Antibody Fv variants against a Clostridium nicotinamidase-related amidase

This site on the Clostridium nicotinamidase-related amidase mixes greasy and acidic side chains. A helix presents methionines alongside glutamates, and neighbouring strands add further polar groups. A binder has to cover nonpolar surface while finding partners for any polar groups it takes out of water.

Target sequence: MILEKSYDYLIEKTKPSSFYETNLEEILKKENITEIVISGYMTQMCCDTTAREAFHRGYHVDFLSDATGTIDVNNEVGSISSKDLHKATLIAQSLKFSNVISTMEWMELSNI

Starting Fv: VH: QVQLVQSGAEVKKPGASVKVSCKASGYNFTYNKMHWVRQAPGQGLEWMGRILPRYDDAKYAPRLQDRVTMTRDTSTSTVYMELSSLRSEDTAVYYCARSYYKSLDYWGQGTTVTVSS VL: DVVMTQSPLSLPVTLGQPASISCKSSQSLDDSNGITLLNWFQQRPGQSPRRLIYWASNRASGVPDRFSGSGSGTDFTLKISRVEAEDVGVYYCMQGVQLPFTFGQGTRLEIK

Co-folded model of the target and the binder:
């Protein structure tokens, strides 16, 4: 699969949050952004961390249920399927941090 | 489960205004646009405009833009359509309808507005 | 404005027989996301319109499978494979490509 990218900004980060030690918030304020949409990989890592930090910084967050994803995890704490880990993360997000919606539901908000 | 319940019938005189309400339930009110469509007696359907409740953002049909206003109250999940300077040709059933990606998936029961002298 | 033209405007049909309604648009209803923004509605006598078909060919929830939609670009068809008494009413197509949304004139379906 070939990913075709078109973007206005590129942020390089060293930790899961896109805000941590980056200029992301400077850019968001310059553009008068108050609402953020989250997509990408992995649901419980970069997506979750960035969404939670955005919430605490006062942004409204839409978390795309069908444009985020993860993998099966097996470590010394235990094992969980990608499906269950994704679902658990979406449930946790929806309790407080973000509005969990599909890509098509989000497109309803952003078109005519 | 999605329901759109509209206010009751209105009888108005020419030159007056009417404000019709549409109360939504069964979904996240701020995440779908609400449209207004009217139907004159024995006639087809005419799109009047829509509002996106999340941003209080309304767009109107050019023919009605000078006379129509759409507003919302997020605390009651209600949208309003107000049509001013009423004429006899504004006699119609007025429907609210929710959109989902450029389709109107749920419709209110309709509100009859009669404009007569 | 996009002009929507329906034919026929009056459609008497024998109970149990097929029915077909044509809708033509003055411009393409295909969008850049690969979605064809043509919708079909049914209005039974004394009732609000009800969505039958969205995006040209997708049957709305609760709509019997005797209803089907087809077409792309500017030419569209609604078919009822076997007309039932409850199908009496007026059928409208609508384009969702641009504002104002516009409807066909309506097709009145009646049982002979």
């Amino acid at each position: 699969m070939i990913l075709e990218k078109s973007y206005d900004y590129l942020i390089e980060k060293t930790k899961p949050s896109s805000f941590y030690e980056t200029n992301l918030e400077e850019i968001l304020k310059k553009e008068n952004i108050t609402e953020i949409v989250i997509s990408g990989y992995m649901t419980q890592m970069c997506c979750d961390t960035t969404a939670r930090e955005a919430f605490h910084r006062g942004y409204h967050v839409d978390f795309l249920s069908d444009a985020t994803g993860t993998i099966d995890v097996n470590n010394e704490v235990g094992s969980i399927s990608s499906k269950d880990l994704h679902k658990a993360t979406l449930i946790a997000q929806s309790l407080k941090f973000s509005n969990v919606i599909s890509t098509m539901e989000w497109m309803e908000l952003s078109n005519i | 489960q999605v329901q759109l319940v509209q206010s009751g019938a209105e009888v108005k005189k020419p030159g007056a205004s009417v404000k019709v309400s549409c109360k939504a339930s069964g979904y996240n009110f701020t995440y779908n646009k609400m449209h207004w469509v009217r139907q004159a007696p024995g006639q087809g359907l005419e799109w009047m405009g829509r509002i996106l409740p999340r941003y209080d953002d309304a767009k109107y049909a050019p023919r009605l833009q000078d006379r129509v206003t759409m507003t919302r109250d997020t605390s009651t999940s209600t949208v309003y359509m107000e049509l001013s300077s009423l004429r006899s040709e504004d006699t119609a059933v007025y429907y609210c309808a929710r959109s989902y990606y450029k389709s109107l998936d749920y419709w209110g029961q309709g509100t009859t507005v009669t404009v007569s002298s | 404005d996009v002009v929507m033209t329906q034919s026929p405007l009056s459609l008497p049909v024998t109970l149990g027989q097929p029915a077909s309604i044509s809708c033509k648009s003055s411009q393409s209803l295909d969008d850049s996301n690969g979605i064809t923004l043509l919708n079909w509605f049914q209005q039974r006598p004394g009732q609000s319109p009800r969505r039958l078909i969205y995006w040209a060919s997708n049957r709305a929830s609760g709509v019997p499978d005797r209803f089907s939609g087809s077409g792309s670009g500017t030419d569209f068809t609604l078919k009822i494979s076997r007309v039932e008494a409850e199908d009496v009413g007026v059928y409208y197509c609508m384009q969702g490509v641009q504002l104002p949304f516009t409807f066909g004139q309506g097709t009145r379906l009646e049982i002979k």

Residues are numbered sequentially along each chain, not by an antibody scheme. Binder residues are marked VH or VL, and all others belong to the target. Every structure and change in binding here is a computed prediction, not a measurement. Each variant is made from the baseline, the best design so far, and compared with it.

1. VH Y31N, S99G and Y100F, with VL I35Y, give a large predicted gain in binding. VH Asn31 keeps the tyrosine's hydrogen bond to Asn99 without its packing against Asn99 and Ile101, and VH Asn28 now bonds to Asn99 too. VH Gly99 gives up a hydrogen bond to Glu108, VH Phe100 still lies against Met104 and Glu105, and VL Tyr35 covers Met104, which isoleucine only grazed. The smaller residue at VH 31 may let CDR-H1 fit the strand better, though no mutation is isolated. All four carry forward as the new baseline.

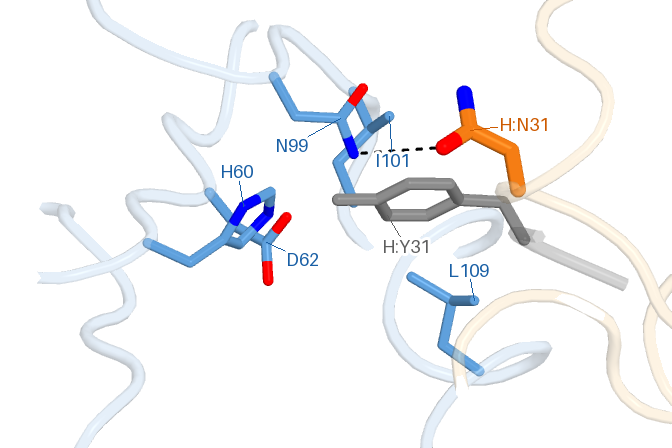
VH Y31N near target His60, Asp62, Asn99, Ile101 and Leu109, with the old side chain gray, the new one orange and target residues blue. Each close-up shows one of several predicted models, with close polar atoms joined by dashes; the discussion ignores those that don't recur across predictions.

2. With VH F100Y and VL N33H, the Fv is predicted to bind much more weakly. Both positions keep their partners, VH Tyr100 against Met104 and Glu105 and VL His33 against Met107. Elsewhere some nonpolar contact is added, but VH Lys33 loses its salt bridge to Glu108. That loss may contribute, but contacts at the mutated positions do not explain the drop. The baseline stays.

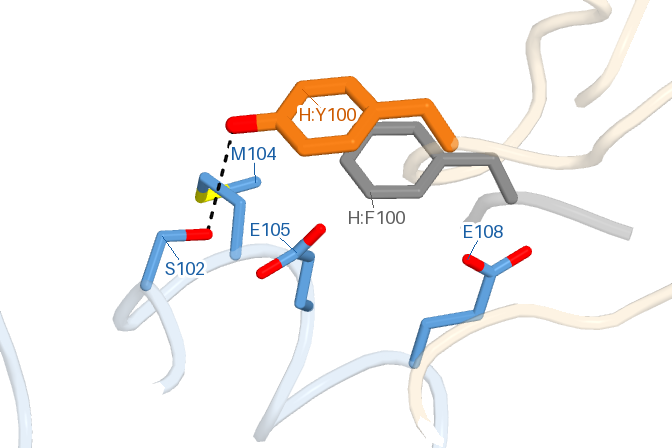
VH F100Y beside target Ser102, Met104, Glu105 and Glu108.

3. VH Y55N and VL W55Y leave predicted binding about the same. VH Tyr55 rested against Glu35 and hydrogen-bonded to it, whereas the shorter asparagine has no stable partner. VL Tyr55 takes over the tryptophan's contact with Met104. This suggests that the bond to Glu35 is dispensable here and that another aromatic ring can serve against the methionine. Neither mutation is kept.

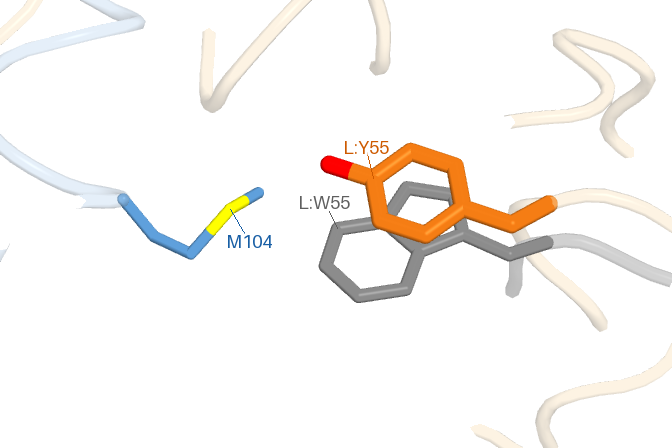
VL W55Y beside target Met104.

4. Combining VH N32K, K33V and F100Y with VL D30L makes little difference to predicted binding. VH Lys32 forms a salt bridge with Glu105, and VH Tyr100 adds a hydrogen bond to Ser102. VH Val33 still touches Glu108 but lacks the lysine's salt bridge, its hydrogen bonds to Glu108 and Asn111, and its contact with Ile112. VL 30 stays out of steady contact. Gains and losses may cancel, and the baseline is unchanged.

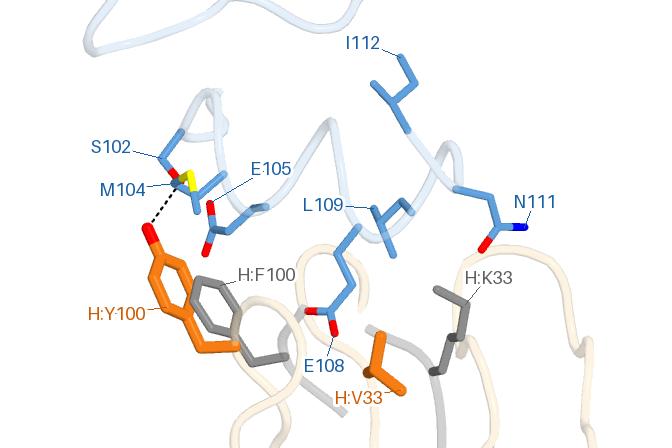
VH K33V and F100Y with target Ser102, Met104, Glu105, Glu108, Asn111 and Ile112.

5. VH Y55F with VL Y35L is predicted to impair binding. VH Phe55 stays against Glu35 but has no hydroxyl to bond with it, and VL Leu35 only brushes Met104, which the tyrosine covered. A ring that shields a carboxylate without offering a donor may cost more than withdrawing from it, as in variant 3. The reduced methionine contact could also contribute. Both mutations are dropped.

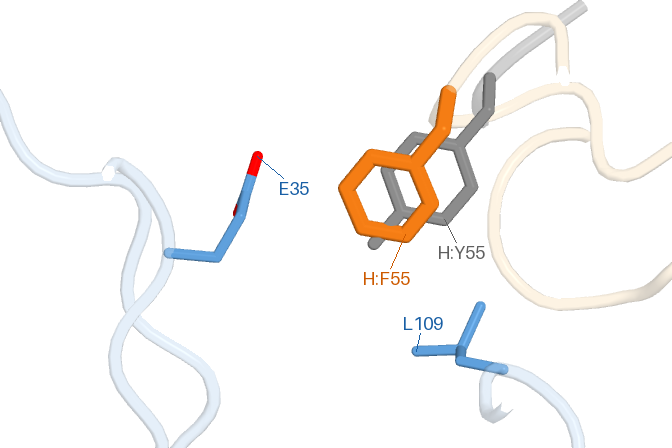
VH Y55F near target Glu35 and Leu109.

6. VH K33V and G99S are predicted to improve binding. Valine again gives up the lysine's salt bridge and hydrogen bonds while resting against Glu108, but now VH Ser99 hydrogen-bonds to that glutamate, which glycine scarcely reached. In CDR-H1, VH Asn31 adds a bond to the Val100 backbone and contact with Ile101, and VH Asn32 bonds to Glu105. Valine may let the loop settle while serine satisfies the acid. This variant becomes the baseline.

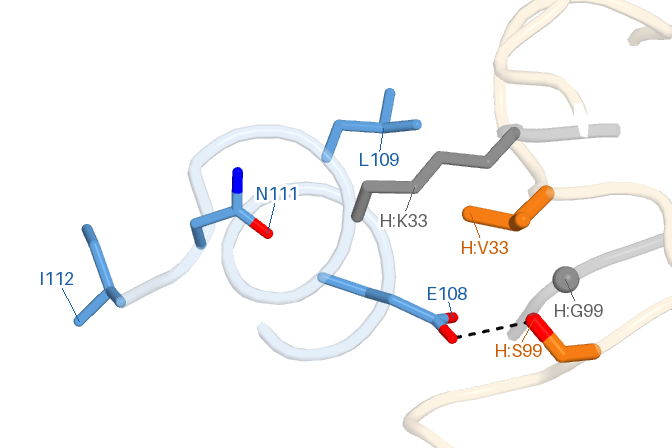
VH K33V and G99S with target Glu108, Leu109, Asn111 and Ile112.

7. VH K102R and VL Y35F bring no appreciable predicted change. VH Arg102 keeps the main-chain hydrogen bond to Glu108 and trades packing there for contact with Ile112 and a bond to the Asn111 backbone. VL Phe35 covers Met104 as tyrosine did, so its hydroxyl seems unnecessary. Extra contacts at the end of the target chain bring no evident net benefit, and the baseline stands.

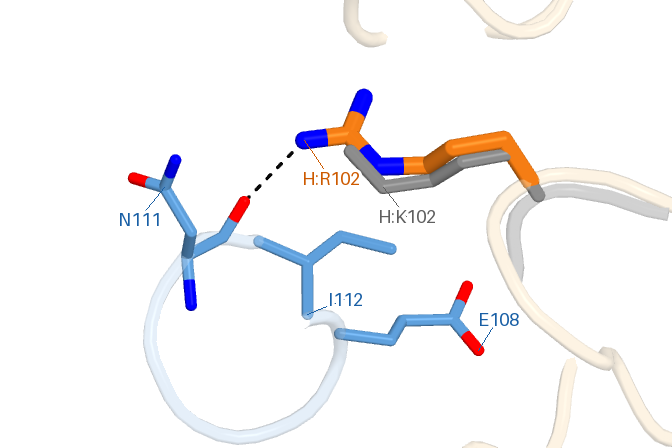
VH K102R beside target Glu108, Asn111 and Ile112.

8. VH V33N and Y101I, together with VL Y35I and W55F, produce a large predicted loss. VH Ile101 retains Met104 and the main-chain bond to Glu108, but loses the ring's packing against Met107 and Glu108. VL Ile35 and VL Phe55 both let go of Met104. VH Asn33 gains hydrogen bonds to Glu108 and Asn111, yet the CDR-H1 contacts added in variant 6 disappear. Thinner coverage of the methionines is a plausible cause, and none of these mutations is retained.

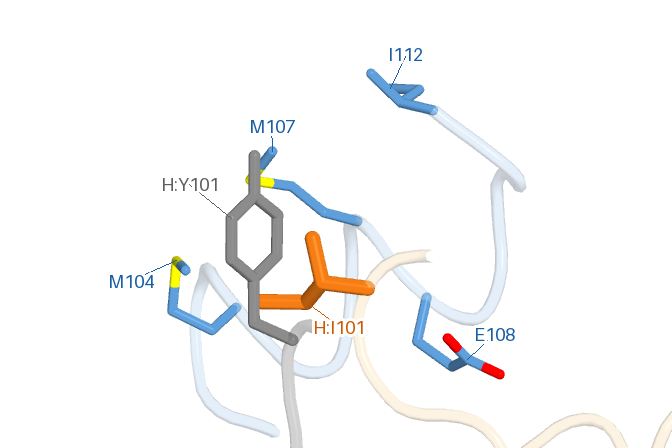
VH Y101I with target Met104, Met107, Glu108 and Ile112.

9. The variant carrying VH Y55W and S99G is predicted to bind far more weakly. VH Trp55 loses the hydrogen bond to Glu35 and only skims that residue and Leu109. VH Gly99 removes the serine's bond to Glu108, and VH Tyr101 and VH Lys102 no longer pack against that glutamate. Glycine was tolerated in variant 1, perhaps because VH Lys33 then paired with the acid. The tryptophan's share of the loss cannot be separated, and the baseline holds.

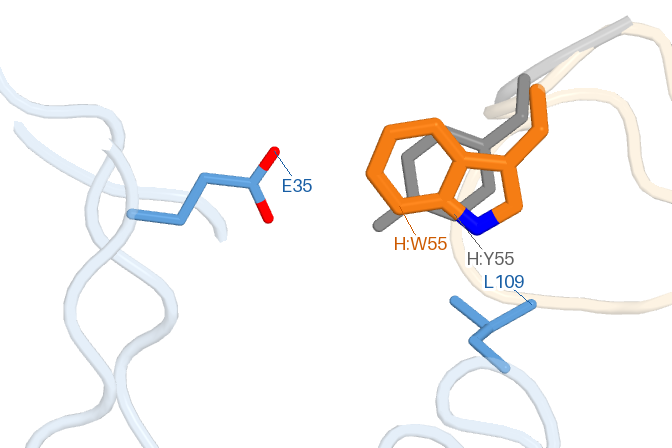
VH Y55W near target Glu35 and Leu109.

10. VH N31Y and F100Y are predicted to impair binding severely. The variant cannot be placed reliably on the target, so its contacts are unknown. In the baseline, VH Asn31 bonds to Asn99 and the Val100 backbone and touches Ile101, while VH Phe100 lies against Met104 and Glu105. Since variant 4 tolerates VH Tyr100, the bulky ring at VH 31 is the likelier cause. The pair is not kept.

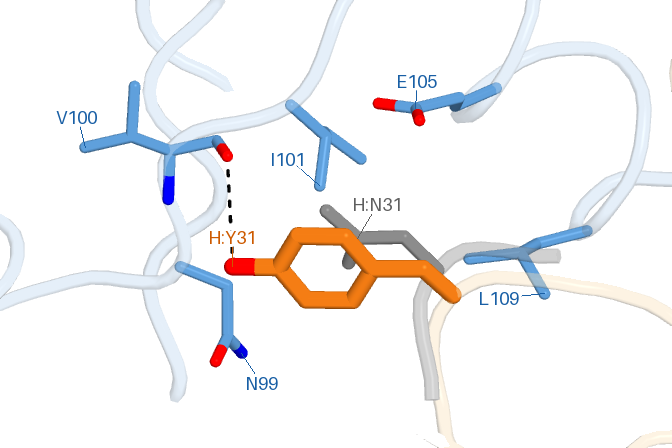
VH N31Y with target Asn99, Val100, Ile101, Glu105 and Leu109.

11. VH N31Q with L52Y gives a large predicted loss. No dependable binding geometry emerges. Glutamine keeps the amide of VH Asn31 but extends it by one carbon, which could misalign the bonds to Asn99 and Val100. VH Leu52 only grazed Leu109, and a tyrosine there may crowd the interface. Either mutation could be responsible, and the baseline remains.

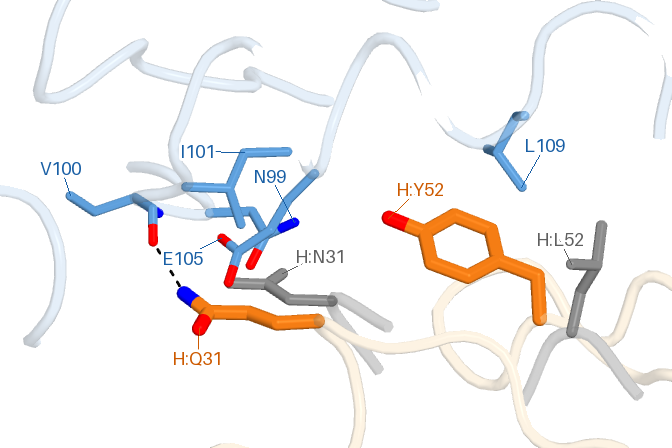
VH N31Q and L52Y near target Asn99, Val100, Ile101, Glu105 and Leu109.

12. With VH T30V and N31Y, binding is predicted to be much weaker. The modelled complex is too uncertain to read. VH Thr30 had only a glancing contact with Leu109, whereas VH Asn31 was bonded to the strand. The shared loss of that asparagine in variants 10 to 12 points to a preference for a short amide, although it is never changed alone. Neither mutation carries forward.

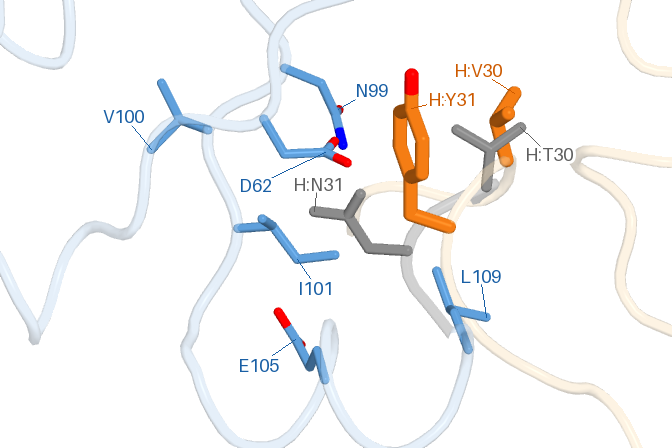
VH N31Y and T30V, laid onto the baseline's pose, with target Asp62, Asn99, Val100, Ile101 and Leu109.

13. VH N28D, L52F and Y101N, plus VL N33R, are predicted to weaken binding greatly. With no trustworthy placement, only the old contacts offer clues. VH Asn28 bonded to Asn99, VH Leu52 brushed Leu109, and VH Tyr101 spanned Met104, Met107 and Glu108. VL Asn33 touched Met107 and bonded to the Ile112 backbone. Removing a ring and adding a charge beside the methionines probably suits that greasy patch poorly. The baseline is retained.

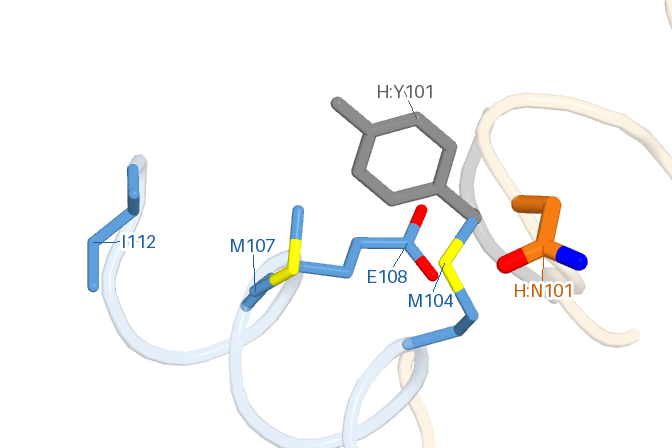
VH Y101N, laid onto the baseline's pose, with target Met104, Met107, Glu108 and Ile112.

14. VH V33Y, Y55D and Y101F with VL Y35V lead to a steep predicted loss. The new contacts cannot be assigned with confidence. VH Tyr33 may be too large for the valine's place against Glu108, and VH Asp55 puts an acid where tyrosine bonded to acidic Glu35. VH Phe101 keeps the ring that covered the methionines, while VL Val35 shortens a side chain that reached Met104. Crowding and charge repulsion are both possible, and the variant is set aside.

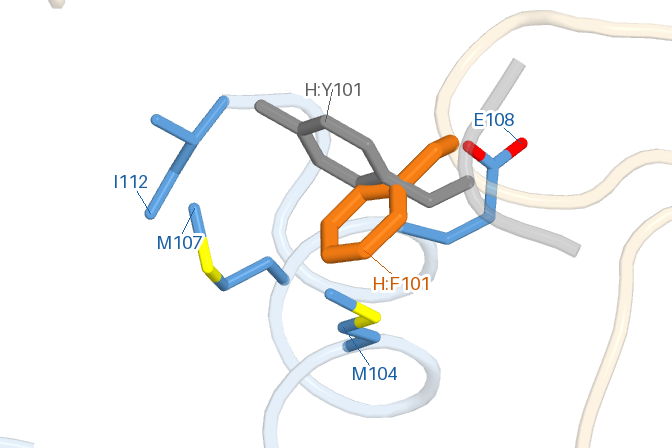
VH Y101F beside target Met104, Met107, Glu108 and Ile112.

15. With VH F100Y and VL Y35I, the Fv is predicted to bind more tightly. VH Tyr100 keeps its ring against Met104 and Glu105 and adds a hydrogen bond to Ser102. VL Ile35 maintains contact with Met104, and VH Arg54 gains a bond to His60. The hydroxyl may help when it can reach Ser102, which it does not in variant 2, although the same bond comes with no net gain in variant 4. Both mutations enter the baseline.

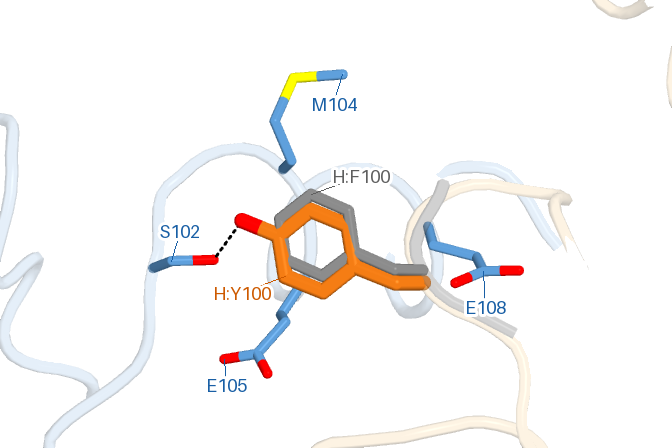
VH F100Y with target Ser102, Met104, Glu105 and Glu108.

16. VH N32S, V33H and S99Y with VL W55S are predicted to impair binding heavily. The complex has no reliable modelled arrangement. In the baseline, VH Asn32 bonds to Glu105, VH Val33 and VH Ser99 meet Glu108, and VL Trp55 covers Met104. Rings in place of the small residues may crowd Glu108, while the new serines may fall short of Glu105 and Met104. The baseline stays.

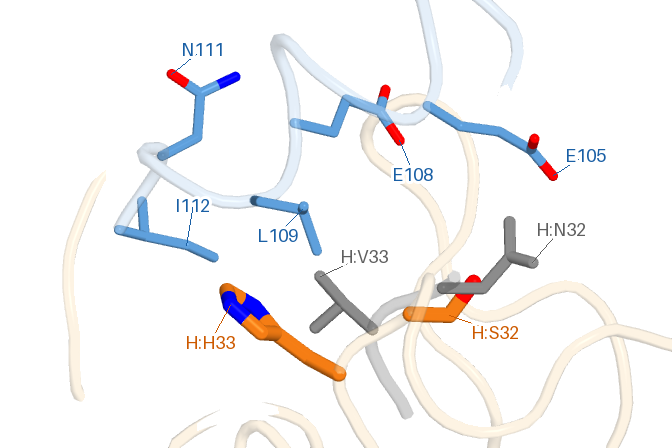
VH V33H and N32S near target Glu105, Glu108, Leu109, Asn111 and Ile112.

The best design overall is variant 15, which has a confidently modelled interface and is predicted to bind far more tightly than the starting Fv. It differs from the start only by VH Y31N and K33V, because VH 99, VH 100 and VL 35 have returned to their original residues.

Final Fv: VH: QVQLVQSGAEVKKPGASVKVSCKASGYNFTNNVMHWVRQAPGQGLEWMGRILPRYDDAKYAPRLQDRVTMTRDTSTSTVYMELSSLRSEDTAVYYCARSYYKSLDYWGQGTTVTVSS VL: DVVMTQSPLSLPVTLGQPASISCKSSQSLDDSNGITLLNWFQQRPGQSPRRLIYWASNRASGVPDRFSGSGSGTDFTLKISRVEAEDVGVYYCMQGVQLPFTFGQGTRLEIK

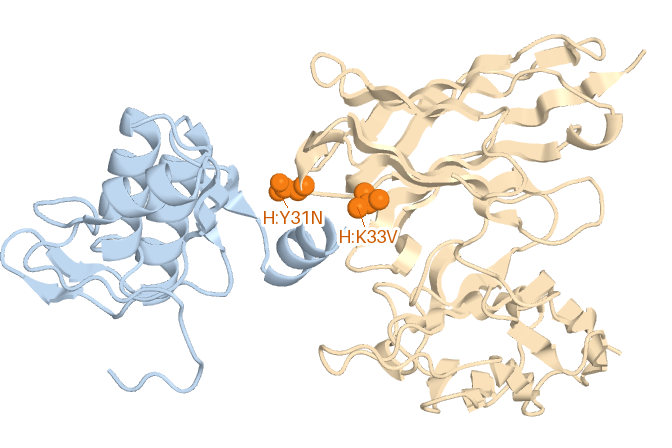
The whole final complex, with the target pale blue, the binder pale orange and side chains that differ from the start as orange spheres.

Against this target, the predictions favor a compact, mostly polar CDR-H1. VH Asn28 and VH Asn31 bond to Asn99, with VH Asn31 also engaging Val100 and Ile101, and VH Asn32 bonds to Glu105. Around Glu108, they favor a small nonpolar side chain at VH 33 paired with a small donor at VH 99, here valine and serine, supported by main-chain bonds from VH 101 and VH 102.

Over Met104 and Met107, the predictions favor aromatic coverage from VH Tyr100, VH Tyr101 and a ring at VL 55, with the VH Tyr100 hydroxyl reaching Ser102 and a neutral asparagine at VL 33. VL 35 can meet Met104 with isoleucine or an aromatic ring, depending on its neighbours. On the strands, VH Arg54 supplies positive charge to Glu35 and Asp62, and VH Tyr55 offers Glu35 a hydrogen bond that appears less essential.

The changes to avoid, all inferred from combined mutations, are longer or bulkier residues at VH 31, rings at VH 33, VH 52 or VH 99, and removal of the ring at VH 101. Predicted losses also accompany phenylalanine, tryptophan or aspartate at VH 55, histidine or arginine at VL 33, and glycine at VH 99 in a variant that lacks VH Lys33 to partner Glu108.